The surface this nanobody covered on its target, a phage head-tail adaptor, was a patch of strands and loops where charged side chains lay among hydrophobic ones and exposed backbone groups. All structures and binding outcomes here were estimated computationally, and none has been measured.

Target sequence: MGLRKQHTIRRFADGAYIKGRWQQGTETQTLVIAASVQPIRNDERENLPEGKRMGRAVKIYTDALLRVDDNMGDVLLWLGTEYRIIAQARFQMGIISHYRYYAVSEQP

Starting nanobody: QVQLVESGGGLVQVGGSLRLSCVVSGSIGSRYFLGWYRQAPGKRREMVADISSSGNTYYAGSVKGRFTISRDNAKKTSYLQMNNVKPEDTGVYYCRLQDYGDYWGQGTQVTVSS

The two are predicted to dock like this:
Amino acid sequence: MGLRKQHTIRRFADGAYIKGRWQQGTETQTLVIAASVQPIRNDERENLPEGKRMGRAVKIYTDALLRVDDNMGDVLLWLGTEYRIIAQARFQMGIISHYRYYAVSEQP
Amino acid sequence: QVQLVESGGGLVQVGGSLRLSCVVSGSIGSRYFLGWYRQAPGKRREMVADISSSGNTYYAGSVKGRFTISRDNAKKTSYLQMNNVKPEDTGVYYCRLQDYGDYWGQGTQVTVSS
């Protein structure tokens, strides 16, 4: 678990499939969150949905609630690359709850 | 613990209207997304609409302007008003609550007759 820094999150709406391809819609919010972002380890790839286990992925520890969805999920900007938030796990220590999210590169 | 129960599904004619309800039992966190997803035969489950705990609403482009999401906090209920329905709106509609957990209902069938 690394030190938390400020990170930019883009939140979208109005996306749709057009001619069988997903088209990202309008960005409705830009959020700044405090988070620890780390590249995913190989032994953690089983936590990703099937079909998303190849390519670049990160894990995100934060107190922020982020939308999780394969298409409409929030997008993290990290080190010049966009990562879509596609999975979450609740991370709880005593009475304090935190989120752990998994995000994958926007590249198909 | 947390359970989501959908109701209001059924058969509706093209151009008609239908209202879906989702009642949440159990504790809801102070921050959440509460909304609706759908899955048509042979397609992936897709977001339809949700409303955040702060009251912000979000819609898929295919339903914007025709569907309205709302909530009743006292009843812990989300509503999806479906107007001017089209054949492509046919599918199973699932209620979803995303807070510290991620919870799904059993689904309710909506069938739009041509």

Numbering is sequential along each chain and follows no antibody scheme. Every substitution was made in the binder, on the best design so far, which I call the parent.

## Design 1: R31K

R31, in CDR1, hydrogen-bonded to the backbone of target D63. Carrying R31K, the binder was predicted to outperform the starting design, and it became the parent. The lysine gave up that bond and lay against target L65. Its methylene chain may have suited the leucine, while the positive charge was kept.

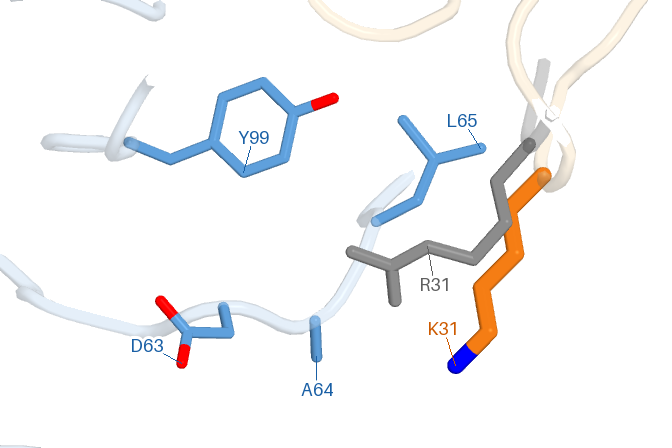
R31K near target D63, A64, L65 and Y99, with the old side chain in gray, the new one in orange and target residues in blue. The close-ups each come from a single predicted structure, whose polar contacts are dashed; the text goes by what most predictions agree on, which may be fewer bonds.

## Design 2: Y100F

Y100, in CDR3, rested on target Y99 and hydrogen-bonded to it through its own backbone. Following Y100F, predicted binding was about as good as the parent's, and the tyrosine stayed. Phenylalanine kept those interactions and also touched target S97 and H98, so the hydroxyl seemed dispensable.

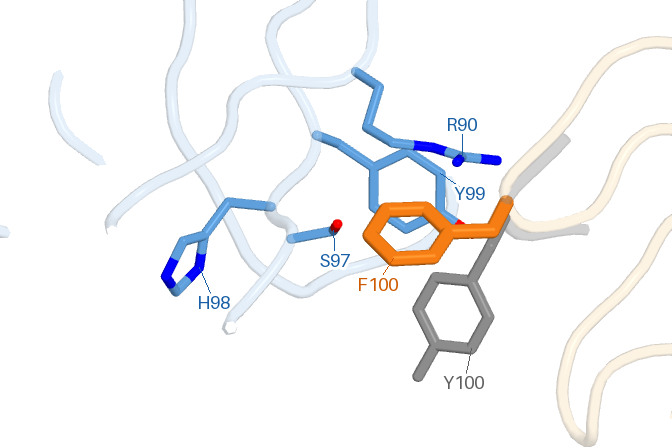
Y100F with target R90, S97, H98 and Y99.

## Design 3: Y58L/Y100R/D102L

In CDR2, Y58 lay against target R11, A13 and R67 and hydrogen-bonded to Q29. In CDR3, Y100 sat on target Y99, and D102 grazed target Q88. Against the parent, Y58L/Y100R/D102L won on predicted affinity, and all three substitutions were carried forward.

L58 nestled against target A13, R67 and M72, the backbone of R100 bonded to target Q88, and L102 brushed target V68 and Q88. Framework residues Y37 and M47 gained contact with target D69, while binder F33 lost touch with target R11. Leucines near hydrophobic target residues made chemical sense, but no single substitution could be credited.

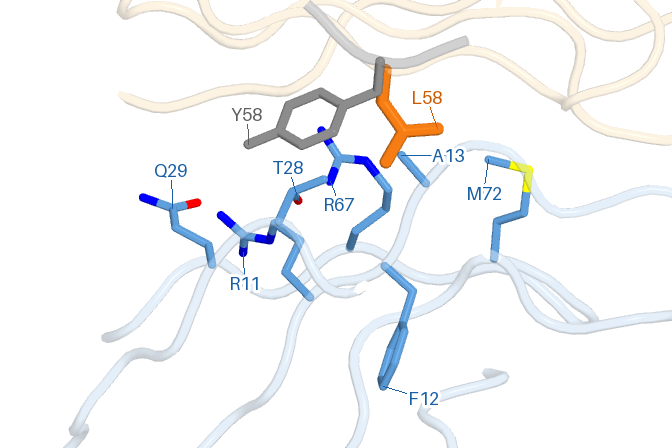
Y58L with target R11, A13, Q29, R67 and M72.

## Design 4: R96K

R96, at the base of CDR3, donated a hydrogen bond to the backbone of target V68. R96K was a probable wash for binding, so the arginine remained. Lysine made the same bond, and binder L102 settled against target Q88. Either long, positive donor apparently served here.

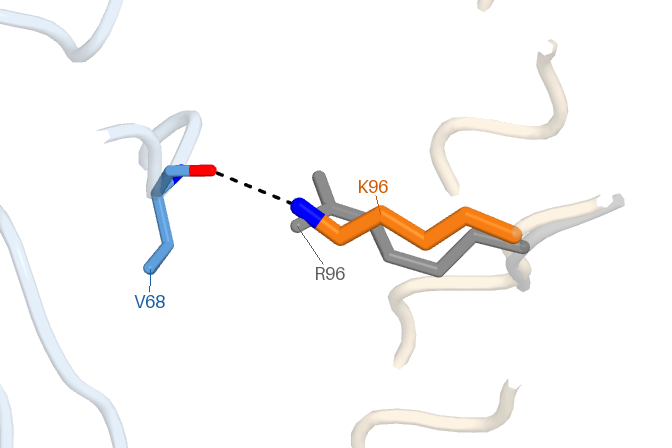
R96K with target V68.

## Design 5: D50T/L58K/Q98W

D50, in CDR2, formed a salt bridge with target R67, and L58 touched target A13, R67 and M72. Q98, in CDR3, lay against target L65 and V68, hydrogen-bonding to Q88 and to the backbone of L66 and V68. With D50T/L58K/Q98W, the binder was predicted to fall far short of the parent, which was retained.

The nanobody took up a different pose, in which T50 and K58 had no stable partners and W98 only skimmed target D70. Losing the salt bridge, placing a positive charge near target R67 and replacing the glutamine's amide with a bulky ring could each have contributed.

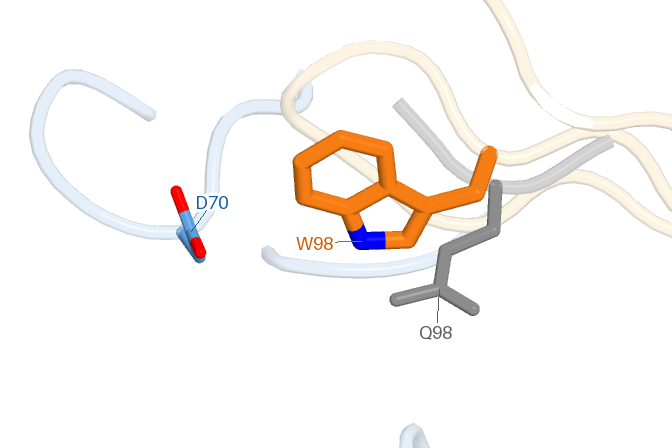
Q98W near target D70, with parent and variant superimposed.

## Design 6: F33Y

F33, in CDR1, sat against target L65, L66 and R67. Following F33Y, the target was expected to be bound better, and this design became the parent. The ring stayed on L65 and R67 and the residue gained a hydrogen bond to target R11, although binder R100 lost its backbone bond to target Q88. The hydroxyl probably added a polar anchor while preserving most of the ring's packing.

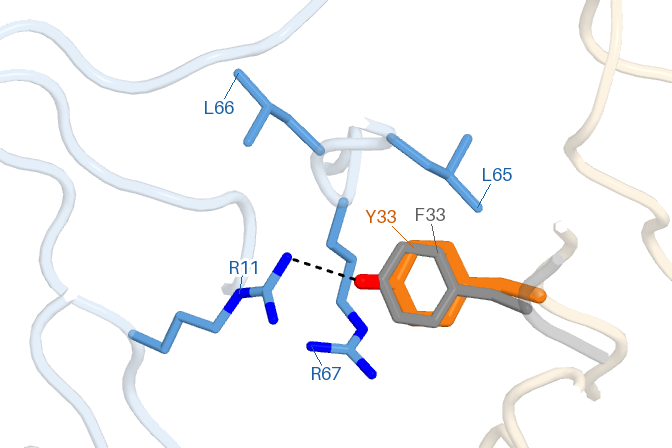
F33Y with target R11, L65, L66 and R67.

## Design 7: L102N

L102 now rested on target V68. Against the parent, L102N lost on predicted affinity and was dropped. The asparagine found no lasting contact, though the backbone bond from binder R100 to target Q88 returned. A polar amide was presumably a poor substitute for leucine beside a valine.

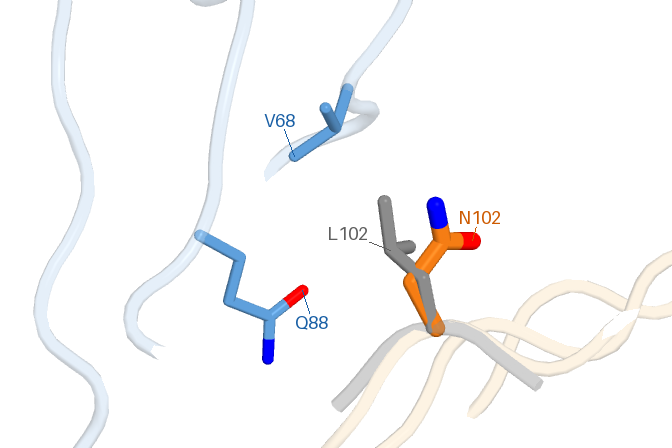
L102N with target V68 and Q88.

## Design 8: Y33A

Y33 hydrogen-bonded to target R11 and covered L65 and R67. Y33A was a probable large impairment to binding, and the parent stood. Alanine scarcely reached target L65. Binder Q98 also lost its hold on target V68, and binder M47 left target R67, while R100 gained contact with target S97 and Y99. The ring may therefore have been supporting neighbouring contacts as well as its own.

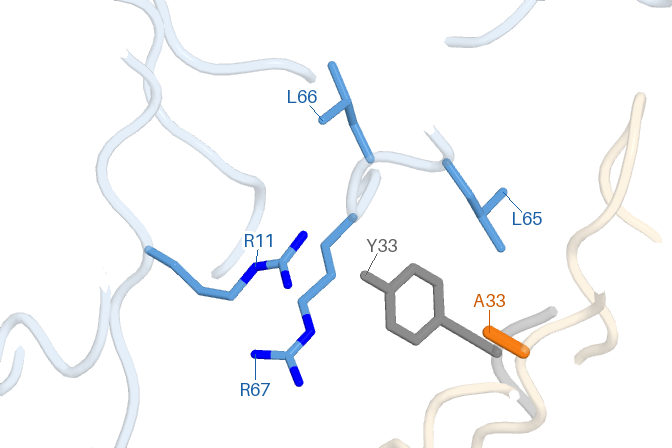
Y33A with target R11, L65, L66 and R67.

## Design 9: Y33R

Arginine replaced the same tyrosine, which lay among target R11, L65 and R67. The binder carrying Y33R was predicted to underperform the parent badly and was set aside. It docked differently, leaving R33 without a consistent contact. A positive charge beside two target arginines was a likely cause, along with the missing ring.

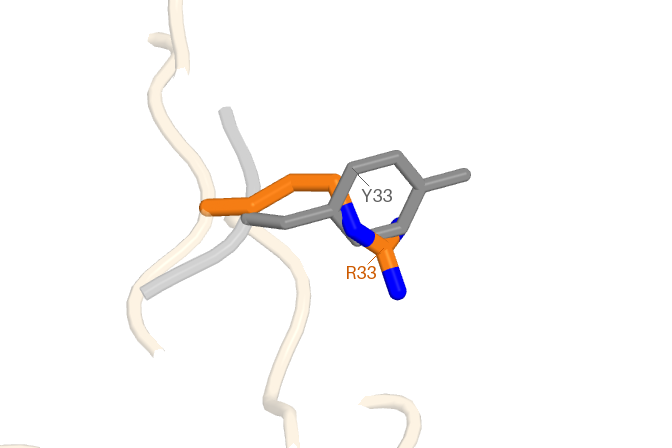
Y33R with parent and variant superimposed and no target residue near enough to draw.

## Design 10: Y33D

Here aspartate took the place of Y33, with its bond to target R11 and its packing on L65 and R67. Following Y33D, predicted binding was far worse, so the tyrosine was kept. The complex could not be modelled reliably, which left no contacts to interpret. A charge complementary to the arginines apparently could not make up for the ring.

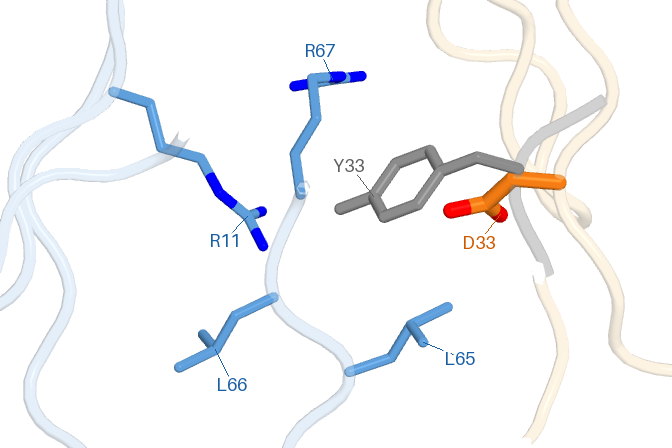
Y33D overlaid on the parent complex, with target R11, L65, L66 and R67.

## Design 11: G101K/L102F/Y103F

In CDR3, G101 lightly touched target Q88 and A89, L102 lay on target V68, and Y103 had no regular partner. Against the parent, G101K/L102F/Y103F lost heavily on predicted affinity and was discarded. No trustworthy binding arrangement emerged. Added bulk at 101 and 102 might have crowded the loop, but the three effects could not be separated.

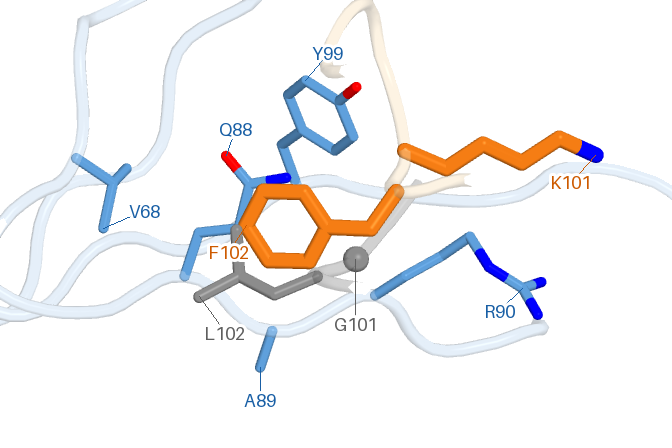
G101K and L102F with target V68, Q88, A89, R90 and Y99.

## Design 12: K31R

K31 lay against target L65, and this substitution restored the starting residue. K31R was a probable wash for binding, and the lysine stayed. The arginine hydrogen-bonded to target Y99 and to the backbone of D63. Lysine's advantage in Design 1 thus seemed to depend on the rest of the binder, perhaps because arginine now had Y99 as an additional partner.

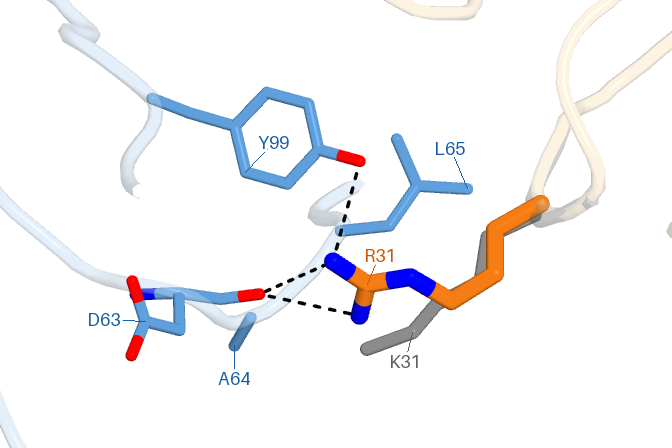
K31R with target D63, A64, L65 and Y99.

## Design 13: R96Y

R96 still supplied its hydrogen bond to the backbone of target V68. Carrying R96Y, the binder was predicted to perform far below the parent, which remained in place. There was no dependable model of the complex to inspect. Since lysine had been tolerated, the position probably needed a flexible, positive donor, which a rigid, neutral ring could not imitate.

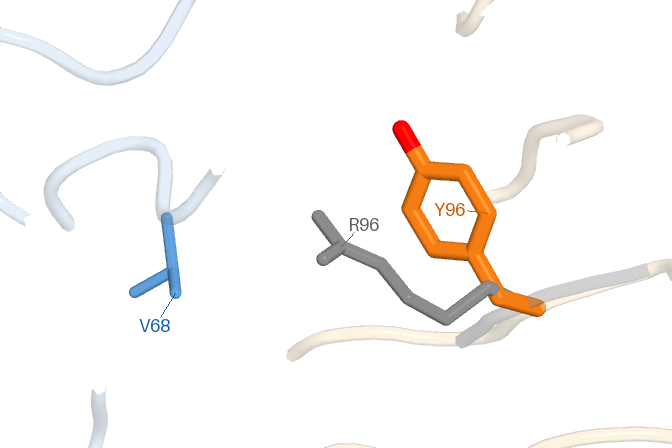
R96Y overlaid on the parent complex, with target V68.

## Design 14: G101R

G101 made only glancing contact with target Q88 and A89. Following G101R, the target was expected to be bound far worse, and the glycine was kept. The arginine came close to target R90, and binder L102 slipped off target V68, despite new contacts from binder Y33 and R100. Charge repulsion was a likely reason, and the loop may also have needed glycine's flexibility. The lysine in Design 11 could have met the same problems.

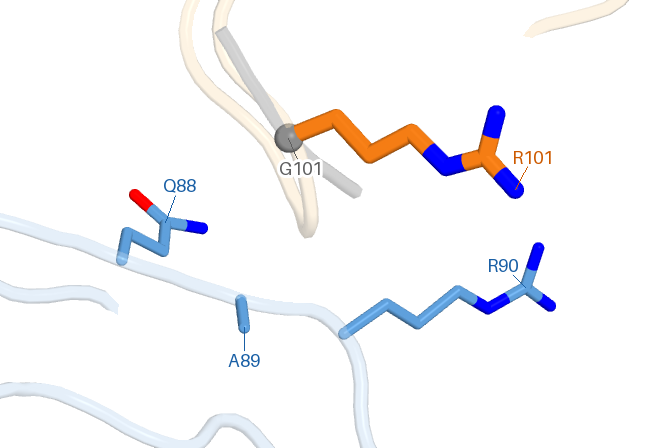
G101R with target Q88, A89 and R90.

## Design 15: L102T

L102 provided hydrophobic contact with target V68. Against the parent, L102T lost by a wide margin on predicted affinity and was not kept. Threonine hydrogen-bonded to target Q88 instead, while binder D99 lost its backbone bond to that residue and M47 left target R67. Gains at binder Y33 and R100 did not compensate. As with asparagine, a polar side chain seemed unable to replace the packing on V68, although the contacts did not clearly explain why threonine cost more.

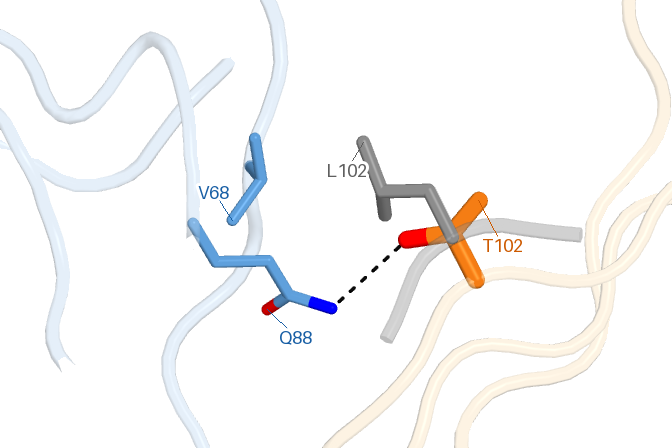
L102T with target V68 and Q88.

## Design 16: D50Y

D50 paired with the positive charge of target R67. D50Y was a probable severe impairment to binding, so the aspartate stayed. Tyrosine bonded to the backbone of target V68, and CDR3 picked up some contacts, but the salt bridge was gone. Binder M47 also left target R67 and D69, and binder Y59 lost its backbone bond with target D14. The large ring probably displaced its neighbours as well as removing the charge pair.

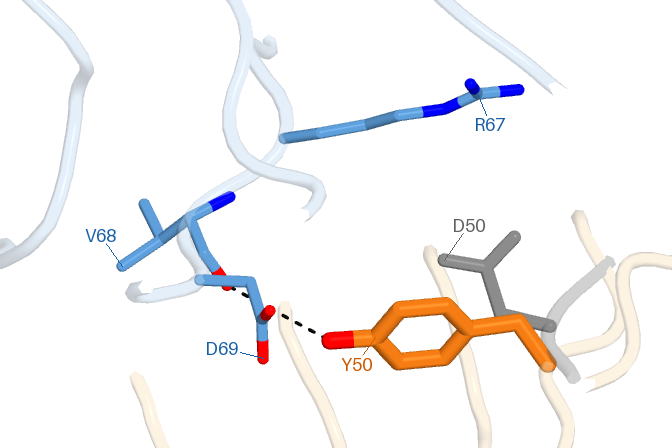
D50Y with target R67, V68 and D69.

## Design 17: L58I

L58 sat against target A13, R67 and M72. With L58I, the binder was predicted to match the parent, and leucine was retained. Isoleucine kept A13 and R67 but not M72, while binder Y33 gained a bond to the backbone of target L65. This spot seemed to accept either branched hydrophobic shape.

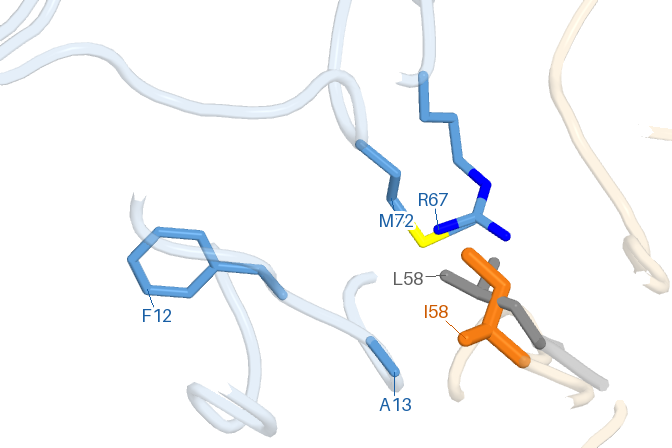
L58I with target F12, A13, R67 and M72.

## Design 18: Y33L

Y33 linked target R11, L65 and R67 through its hydroxyl and ring. Following Y33L, predicted binding was far worse, and the parent was unchanged. Leucine touched only target R67, and binder Y37 and M47 lost their packing on target D69, though R100 gained contacts. Hydrophobicity alone seemed insufficient without the reach and flat face of an aromatic ring.

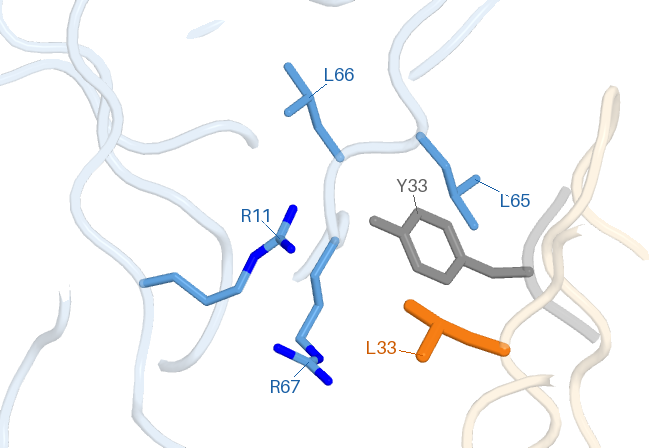
Y33L with target R11, L65, L66 and R67.

## What the predictions favor

The best binder was Design 6, which carried R31K/F33Y/Y58L/Y100R/D102L. Its interface was modelled with confidence, and it was predicted to bind far better than the starting nanobody.

Final sequence: QVQLVESGGGLVQVGGSLRLSCVVSGSIGSKYYLGWYRQAPGKRREMVADISSSGNTLYAGSVKGRFTISRDNAKKTSYLQMNNVKPEDTGVYYCRLQDRGLYWGQGTQVTVSS

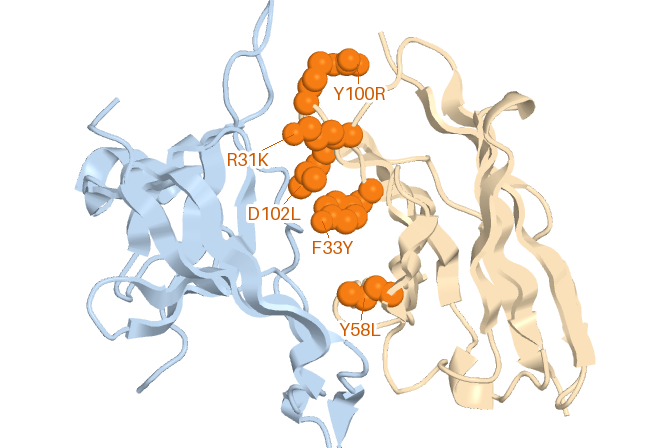
The final complex, with the target in pale blue, the binder in pale orange and side chains that differ from the start as orange spheres.

The interface centred on the target loop from L65 to D69. Against it, the predictions favored an aromatic residue at binder position 33, preferably tyrosine to reach target R11, and aspartate at 50 to pair with target R67. They also favored arginine or lysine at 96 for the backbone of target V68, leucine at 102 for its side chain, and leucine or isoleucine at 58 beside target A13 and R67. Position 31 accepted lysine or arginine, and the contribution of R100, which ended up against target F91 and I96, was never isolated.

Binder Q98 bonded to target L66, V68 and Q88, framework Y37 and M47 covered target D69, and binder Y59, G61 and K64 held target D14 and G15. None of these was changed alone, so their value was inferred from contacts.

The predictions argued against small, aliphatic or charged residues at 33, tyrosine at 50 or 96, and small polar residues at 102. They favored leaving glycine at 101, where a positive side chain would face target R90. A new hydrogen bond was generally a poor trade when it cost the salt bridge to R67 or the packing on V68.